The starting design is a 73-residue minibinder directed at gpV, a baseplate assembly protein of phage P2.

Target sequence: MNEIRVGNVSSVNYAAGTVRIVYPDKSEKGTAELPVFCGTGEYQMPKVDDQVLVLHLSNDSSVGIVMGGFWSDRSLPSQSGPGMFYKRLGDDDAAFLKQLGGVLTLCDREISLQGSAGTITLTQLLEMKKKLDALEG

Starting binder sequence: SLSRPEAYAMAREHARQVEGATPADVDRMLEEVIRAFYPPAEQRLLRGLIPGFMPGARRVLLRNILESILRNE

Co-folded model of the target and the binder:
Amino acid sequence: MNEIRVGNVSSVNYAAGTVRIVYPDKSEKGTAELPVFCGTGEYQMPKVDDQVLVLHLSNDSSVGIVMGGFWSDRSLPSQSGPGMFYKRLGDDDAAFLKQLGGVLTLCDREISLQGSAGTITLTQLLEMKKKLDALEG
Amino acid sequence: SLSRPEAYAMAREHARQVEGATPADVDRMLEEVIRAFYPPAEQRLLRGLIPGFMPGARRVLLRNILESILRNE
């Protein structure tokens, strides 16, 4: 019998792409390691204490698939509204990708643009702008 | 198709091999086990989901499935 549950991540194995889950209304021991489903071409593991949706393929808690976290009262999006796309990229909302009103925003402490010819950072671009602004016409 | 005793013999052999298996062997073992032990709807679900797991996660899935199967033998 398949079953869907919500549980809390108790440990993360980043190399294998697995987690252990604790269900507060069940055993405090938690599950065996369960595989995390990642979208095609993506990698983002949940953190310890995150709530995640788990699909169990039987009543045996050792056979399940972690589908990931979700929006809830415990994990609210910091930005939302009609026509918005918002994706948190890190552990909090300091890093994100957003599209709204014809503007695509990439936000983090540092932005790096990397191609086969080389890399430039937002810090480097801002320093270039500062030097240009300091020039006298 | 495998008889019930043959299916469990295969499951026991895969359980002995899972930790040392190559990624390709893990994928093959997953297909064999799913085909032998799961109804058609669940086979379709699992085949759709497996590509979304890292190779290490596929090994864990296989181990978990085998342990569950053999616990219920």
């Amino acid at each position: 019998m398949n079953e869907i549950r919500v549980g809390n991540v108790s440990s993360v194995n980043y190399a294998a792409g697995t987690v252990r889950i604790v269900y507060p209304d069940k055993s405090e021991k938690g599950t065996a390691e369960l595989p995390v489903f990642c979208g095609t071409g993506e990698y983002q593991m949940p953190k310890v204490d995150d709530q995640v949706l788990v699909l169990h393929l039987s009543n045996d808690s050792s056979v399940g698939i972690v589908m990931g976290g979700f929006w809830s009262d415990r994990s609210l999006p910091s930005q939302s509204g009609p026509g918005m796309f918002y994706k948190r990229l890190g552990d909090d909302d300091a890093a994100f990708l957003k599209q709204l009103g014809g503007v695509l925003t990439l936000c983090d402490r540092e932005i790096s643009l990397q191609g086969s010819a080389g890399t430039i950072t937002l810090t480097q671009l801002l320093e270039m702008k500062k030097k240009l602004d300091a020039l006298e016409g | 198709s495998l008889s019930r005793p043959e299916a469990y013999a295969m499951a026991r052999e895969h359980a002995r091999q899972v930790e040392g298996a190559t990624p390709a062997d893990v994928d093959r073992m997953l297909e064999e086990v799913i085909r032998a032990f799961y109804p058609p709807a669940e086979q379709r679900l699992l085949r759709g989901l497996i590509p979304g797991f890292m190779p290490g996660a596929r090994r864990v899935l296989l181990r978990n499935i085998l342990e569950s199967i053999l616990r219920n033998e």

The binder meets the target through helix 3, helix 4 and the loop between them. Its L49, F53 and L61 lie against a nonpolar patch formed by target P35, V36, F37 and I65. Backbone hydrogen bonds join binder G52 to target C38 and binder A57 to target A16, while binder E42, N64 and R71 add polar side-chain contacts. All structures and binding outcomes described here come from computation, and none has been measured. Each candidate is built on the running best, initially the starting design, and compared with it.

## Candidate 1: V60P and N64Q

Both changes fall in helix 4, where V60 rests against target T18 and E33, and N64 hydrogen-bonds to the backbone of target E33 and S62. The pair is computed to be unfavorable, and no reliable binding pose emerges. Proline may disrupt the helix, or the longer glutamine may overshoot its backbone partners.

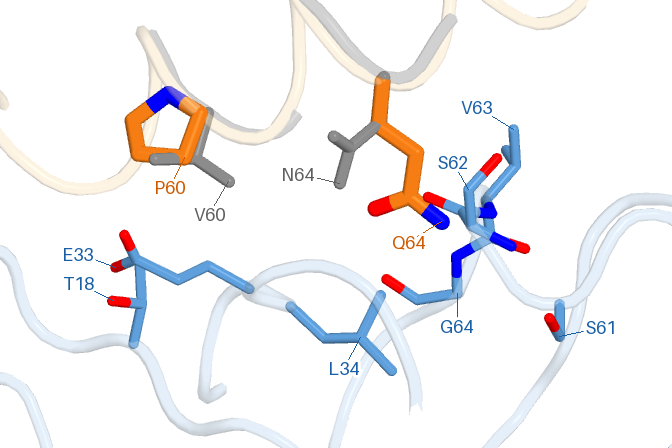
V60P and N64Q overlaid on the earlier pose near target T18, E33 and S62, with old side chains gray, new ones orange and target residues blue. Each close-up shows one of several predicted models, with close polar atoms joined by dashes; the text goes by what most predictions agree on, which may be fewer bonds.

## Candidate 2: G52I and L61V

G52 ends helix 3 and pairs with the backbone of target C38, while L61 in helix 4 touches target P35. The candidate ranks worse, with its placement uncertain. A branched side chain could hinder the close backbone approach that glycine allows, and valine may be too short to reach P35.

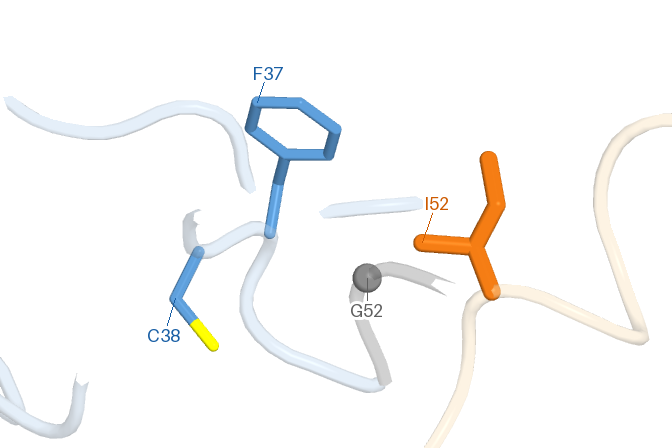
G52I beside target F37 and C38.

## Candidate 3: Y38R and F53D

These changes affect two loop residues: Y38, which grazes target V63, and F53, which covers target P35, V36, F37 and I65. Together they are expected to hurt, and the binder finds no convincing pose. The cost of burying aspartate against a nonpolar patch is a likely cause, although Y38R may contribute.

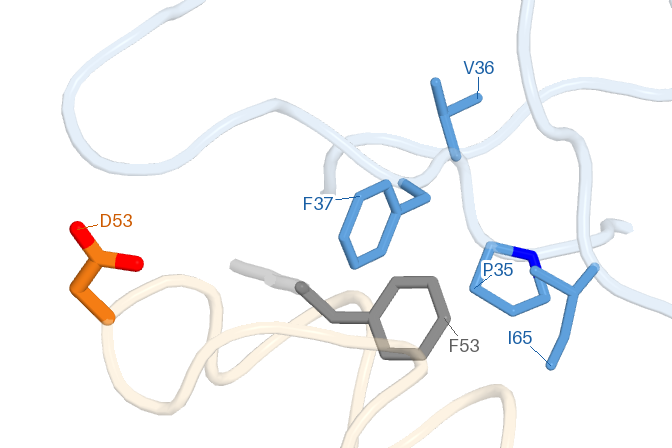
F53D overlaid on the earlier pose, with target P35, V36, F37 and I65.

## Candidate 4: E42Q and S68N

E42 in helix 3 hydrogen-bonds to target N2, and S68 in helix 4 lightly brushes target S58, D60 and V63. The combination is predicted to be deleterious, leaving the interface undefined. Both replacements can still form hydrogen bonds, so the contacts offer no clear explanation.

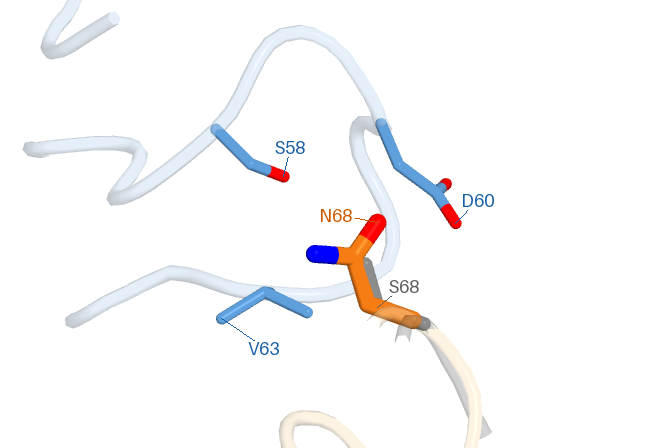
S68N near target S58, D60 and V63.

## Candidate 5: L49R and A57V

L49 in helix 3 leans on target F37. A57 in helix 4 sits against target P35 and bonds to the backbone of target A16. This candidate ranks worse and yields no dependable pose. Arginine brings charge to a nonpolar contact, while valine may crowd a spot where the backbones come close.

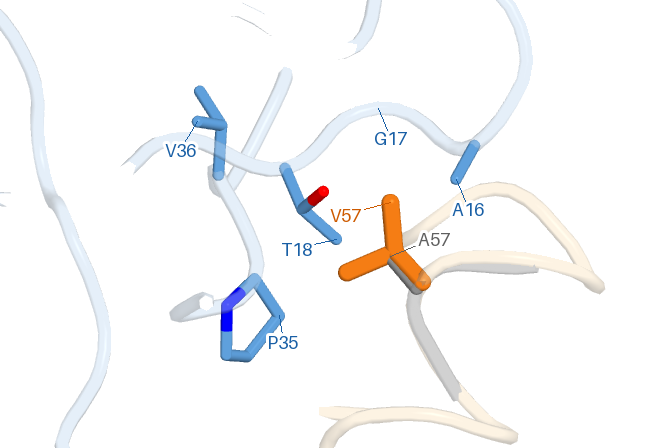
A57V overlaid on the earlier pose, with target A16, G17, T18 and P35.

## Candidate 6: G56A and L61K

In helix 4, G56 only skims target A16, and L61 lies on target P35. The changes are computed to be unfavorable, with no settled binding arrangement. Lysine, like valine before it, may be a poor substitute for leucine's nonpolar bulk, though the added methyl group at position 56 could also matter.

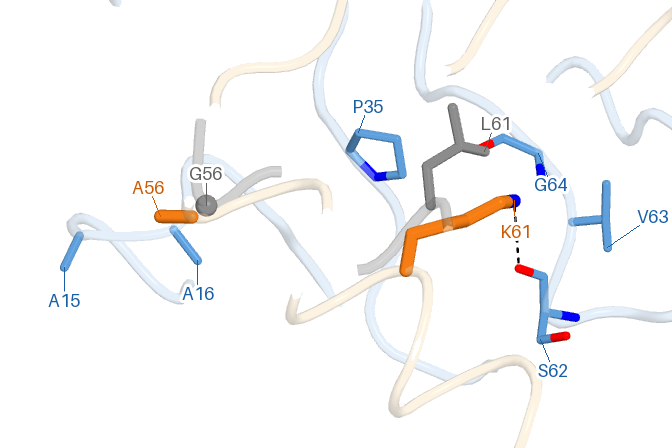
G56A and L61K near target A16, P35 and V63.

## Candidate 7: E42L and R71P

E42 bonds to target N2, and R71, late in helix 4, forms a salt bridge with target D60. Replacing them is expected to hurt, and the resulting pose is unreliable. Neither new side chain can make those polar interactions, and proline may also fray the helix end.

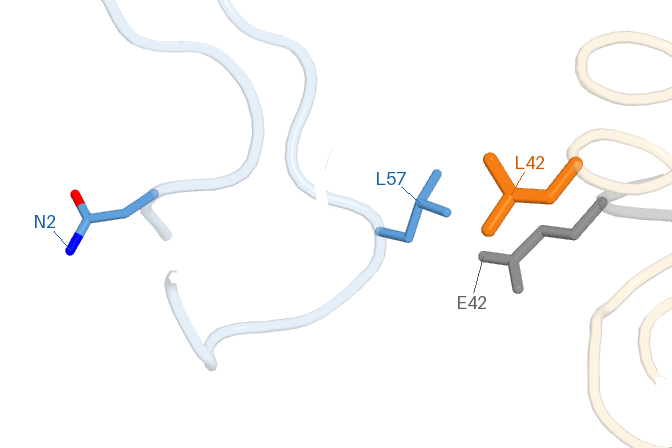
E42L beside target N2 and L57.

## Candidate 8: L46K and V60I

L46 in helix 3 contacts target L57, while V60 in helix 4 contacts target T18 and E33. The candidate ranks worse, without a well-defined pose. Lysine plausibly spoils the leucine-to-leucine contact. The extra carbon of isoleucine is a milder change, but its effect cannot be separated.

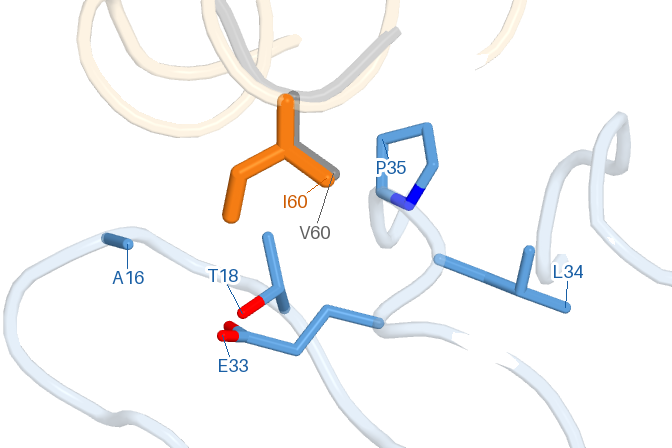
V60I overlaid on the earlier pose, with target T18, E33 and P35.

## Candidate 9: Y38H and E42A

Loop residue Y38 has only a glancing contact with target V63, and E42 supplies the hydrogen bond to target N2. This pair is predicted to be deleterious, and its position on the target is unresolved. Alanine cannot keep the bond, but glutamine could have and also appears in a lower-ranked candidate, so that explanation is incomplete.

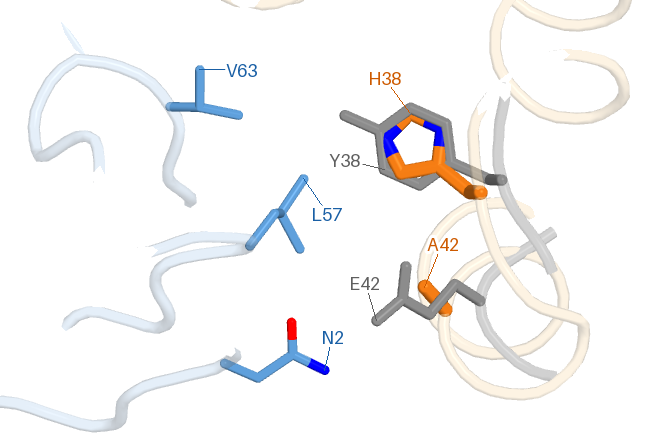
Y38H and E42A near target N2, L57 and V63.

## Candidate 10: V60H and S68P

V60 rests on target T18 and E33, and S68, two helical turns later, sits at the edge of target S58, D60 and V63. The result is computed to be unfavorable, with no trustworthy pose. Histidine may fit valine's space poorly, and proline would break a backbone hydrogen bond within helix 4.

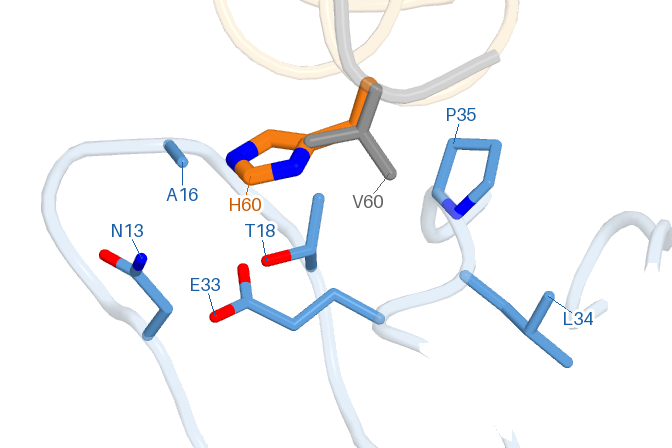
V60H near target T18, E33 and P35.

## Candidate 11: L49G and G56F

L49 touches target F37, while G56 lies just within reach of target A16. The candidate ranks worse and has no clear placement. Glycine, like arginine, probably gives up a useful nonpolar contact at position 49. Position 56 may also have little room for a side chain.

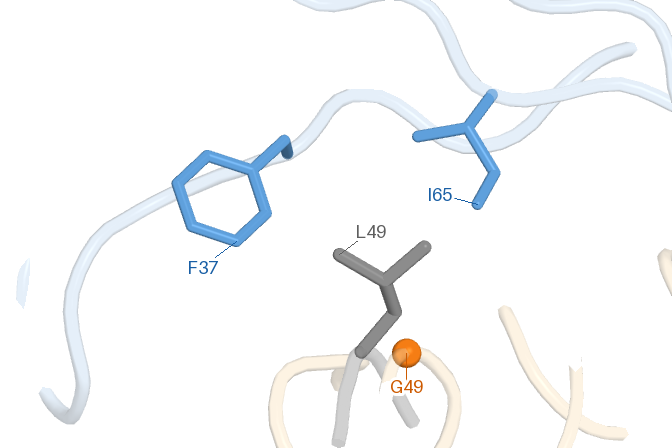
L49G beside target F37 and I65.

## Candidate 12: E42A and F53S

E42 bonds to target N2, and F53 spans target P35, V36, F37 and I65. The two changes are expected to hurt, and no credible pose results. Serine, like aspartate, would leave the nonpolar patch poorly covered, although E42A may share the cost.

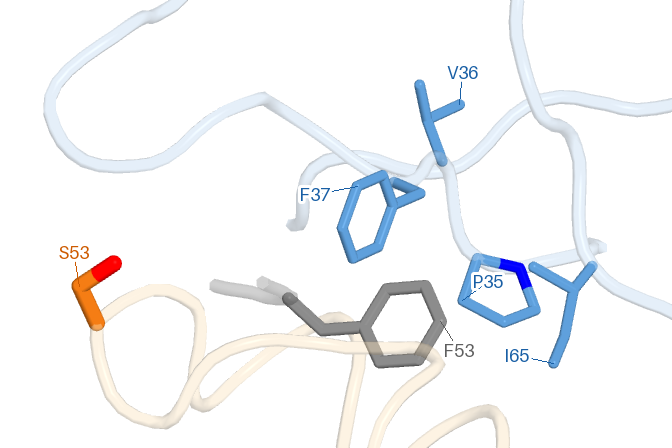
F53S overlaid on the earlier pose, with target P35, V36, F37 and I65.

## Candidate 13: F53L and I65M

F53 occupies the same nonpolar patch, and binder I65 in helix 4 just brushes target V63. The pair is predicted to be beneficial, and both changes enter the running best.

L53 keeps contact with target P35 and F37, while M65 remains marginal to V63. Binder L49 and L61 now reach target I65, and binder S68 gains a hydrogen bond to target D60. Unlike aspartate or serine, leucine keeps position 53 nonpolar, and its smaller size may let its neighbors settle closer. The contribution of I65M is not isolated.

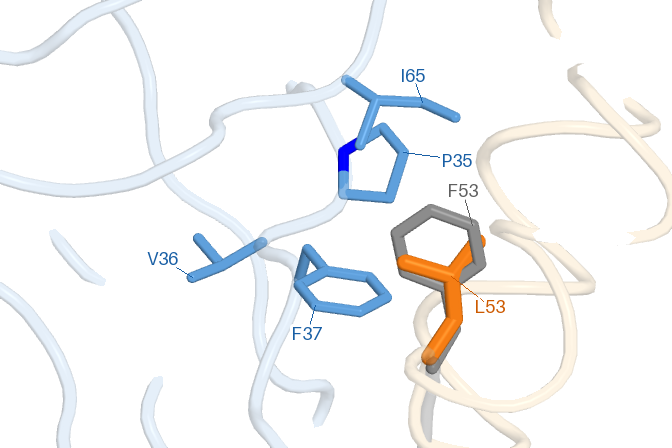
F53L against target P35, V36, F37 and I65.

## Candidate 14: L49E and R71N

In the running best, L49 contacts target F37, I65 and M67, while R71 pairs with target D60 and hydrogen-bonds to target S62. This candidate ranks far worse, has no reliable pose and is set aside. Glutamate would put a charge among three nonpolar side chains, and asparagine lacks the length and charge for the salt bridge. Either could account for the loss.

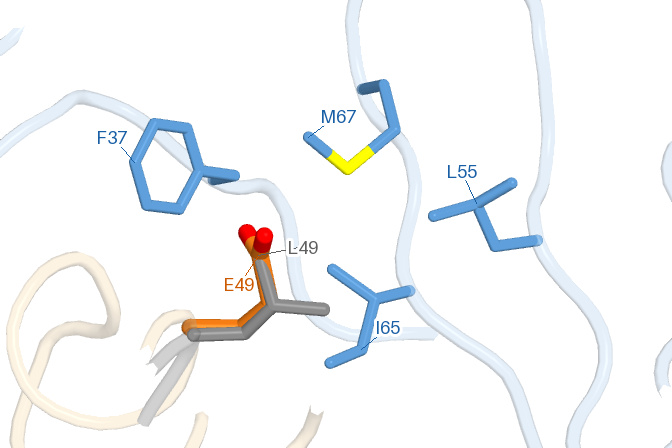
L49E among target F37, L55, I65 and M67.

## Candidate 15: M54P and E73Q

M54, in the loop before helix 4, touches target A16 and Y43. E73, at the binder's C terminus, has no lasting target contact. The changes are computed to be favorable, and both are carried forward.

P54 lies against target G17 and C38 instead, while Q73 stays out of steady contact. Binder G52 adds a backbone hydrogen bond to target G39, and binder A57 now touches target G17. Proline may hold the loop in a shape suited to backbone pairing, though an indirect effect of E73Q remains possible.

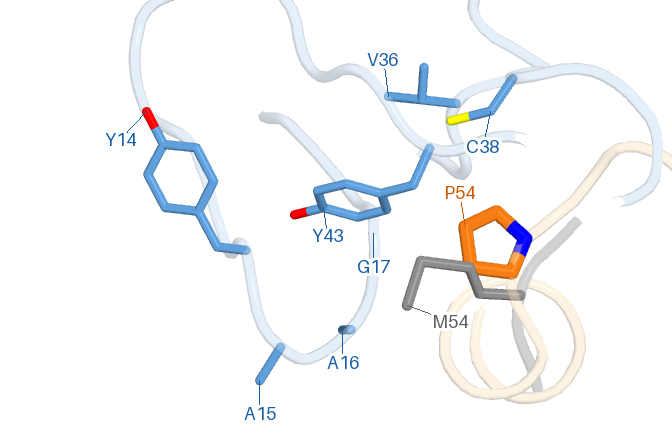
M54P near target A16, G17, C38 and Y43.

## Candidate 16: G20E and P39S

Neither G20 in helix 1 nor P39 in the loop before helix 3 makes steady contact with the target. The pair is expected to help and joins the running best. E20 and S39 also lack such contact, so the interface does not explain the gain. Glutamate may stabilize helix 1 better than glycine does.

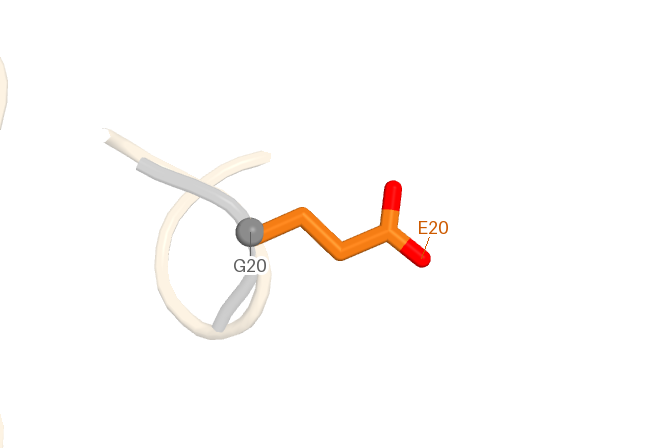
G20E, with no target residue close enough to be drawn.

## The final design

Candidate 16 is the overall best, carrying G20E, P39S, F53L, M54P, I65M and E73Q. It ranks far better than the starting design, and its interface is predicted with confidence.

Final binder sequence: SLSRPEAYAMAREHARQVEEATPADVDRMLEEVIRAFYSPAEQRLLRGLIPGLPPGARRVLLRNMLESILRNQ

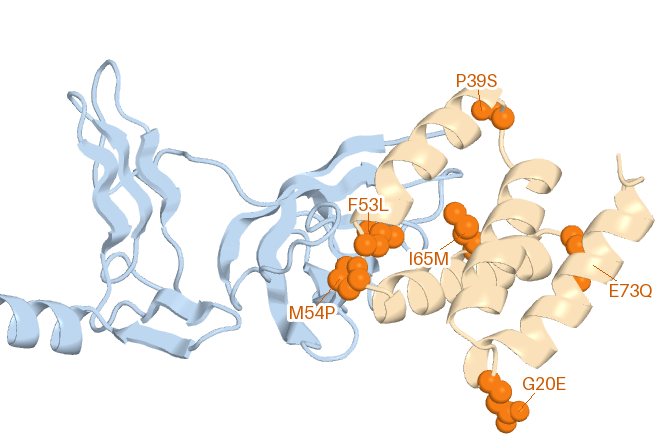
The final complex, with the target pale blue, the binder pale orange and side chains that differ from the start as orange spheres.

Because changes came in pairs, preferences at single positions are inferences. The predictions favor a nonpolar core, with binder L49, L53 and L61 covering target P35, F37, I65 and M67. Beside it, binder L45 meets target L55, binder Y38 and L46 meet target L57, and binder V60 meets target T18 and E33.

They also favor a compact turn, with small residues at binder G52, G56 and A57 and proline at 54, which lets the backbone bond to target A16, C38, G39 and T40. Around the edge, the favored design keeps polar side chains: binder E42 for target N2, N64 for the backbone of target E33 and S62, and S68 and a positively charged R71 for target D60.

The predictions argue against charged or very small residues in the core, added bulk beside the backbone pairings, proline within helix 4, and removal of the polar contacts at the edge.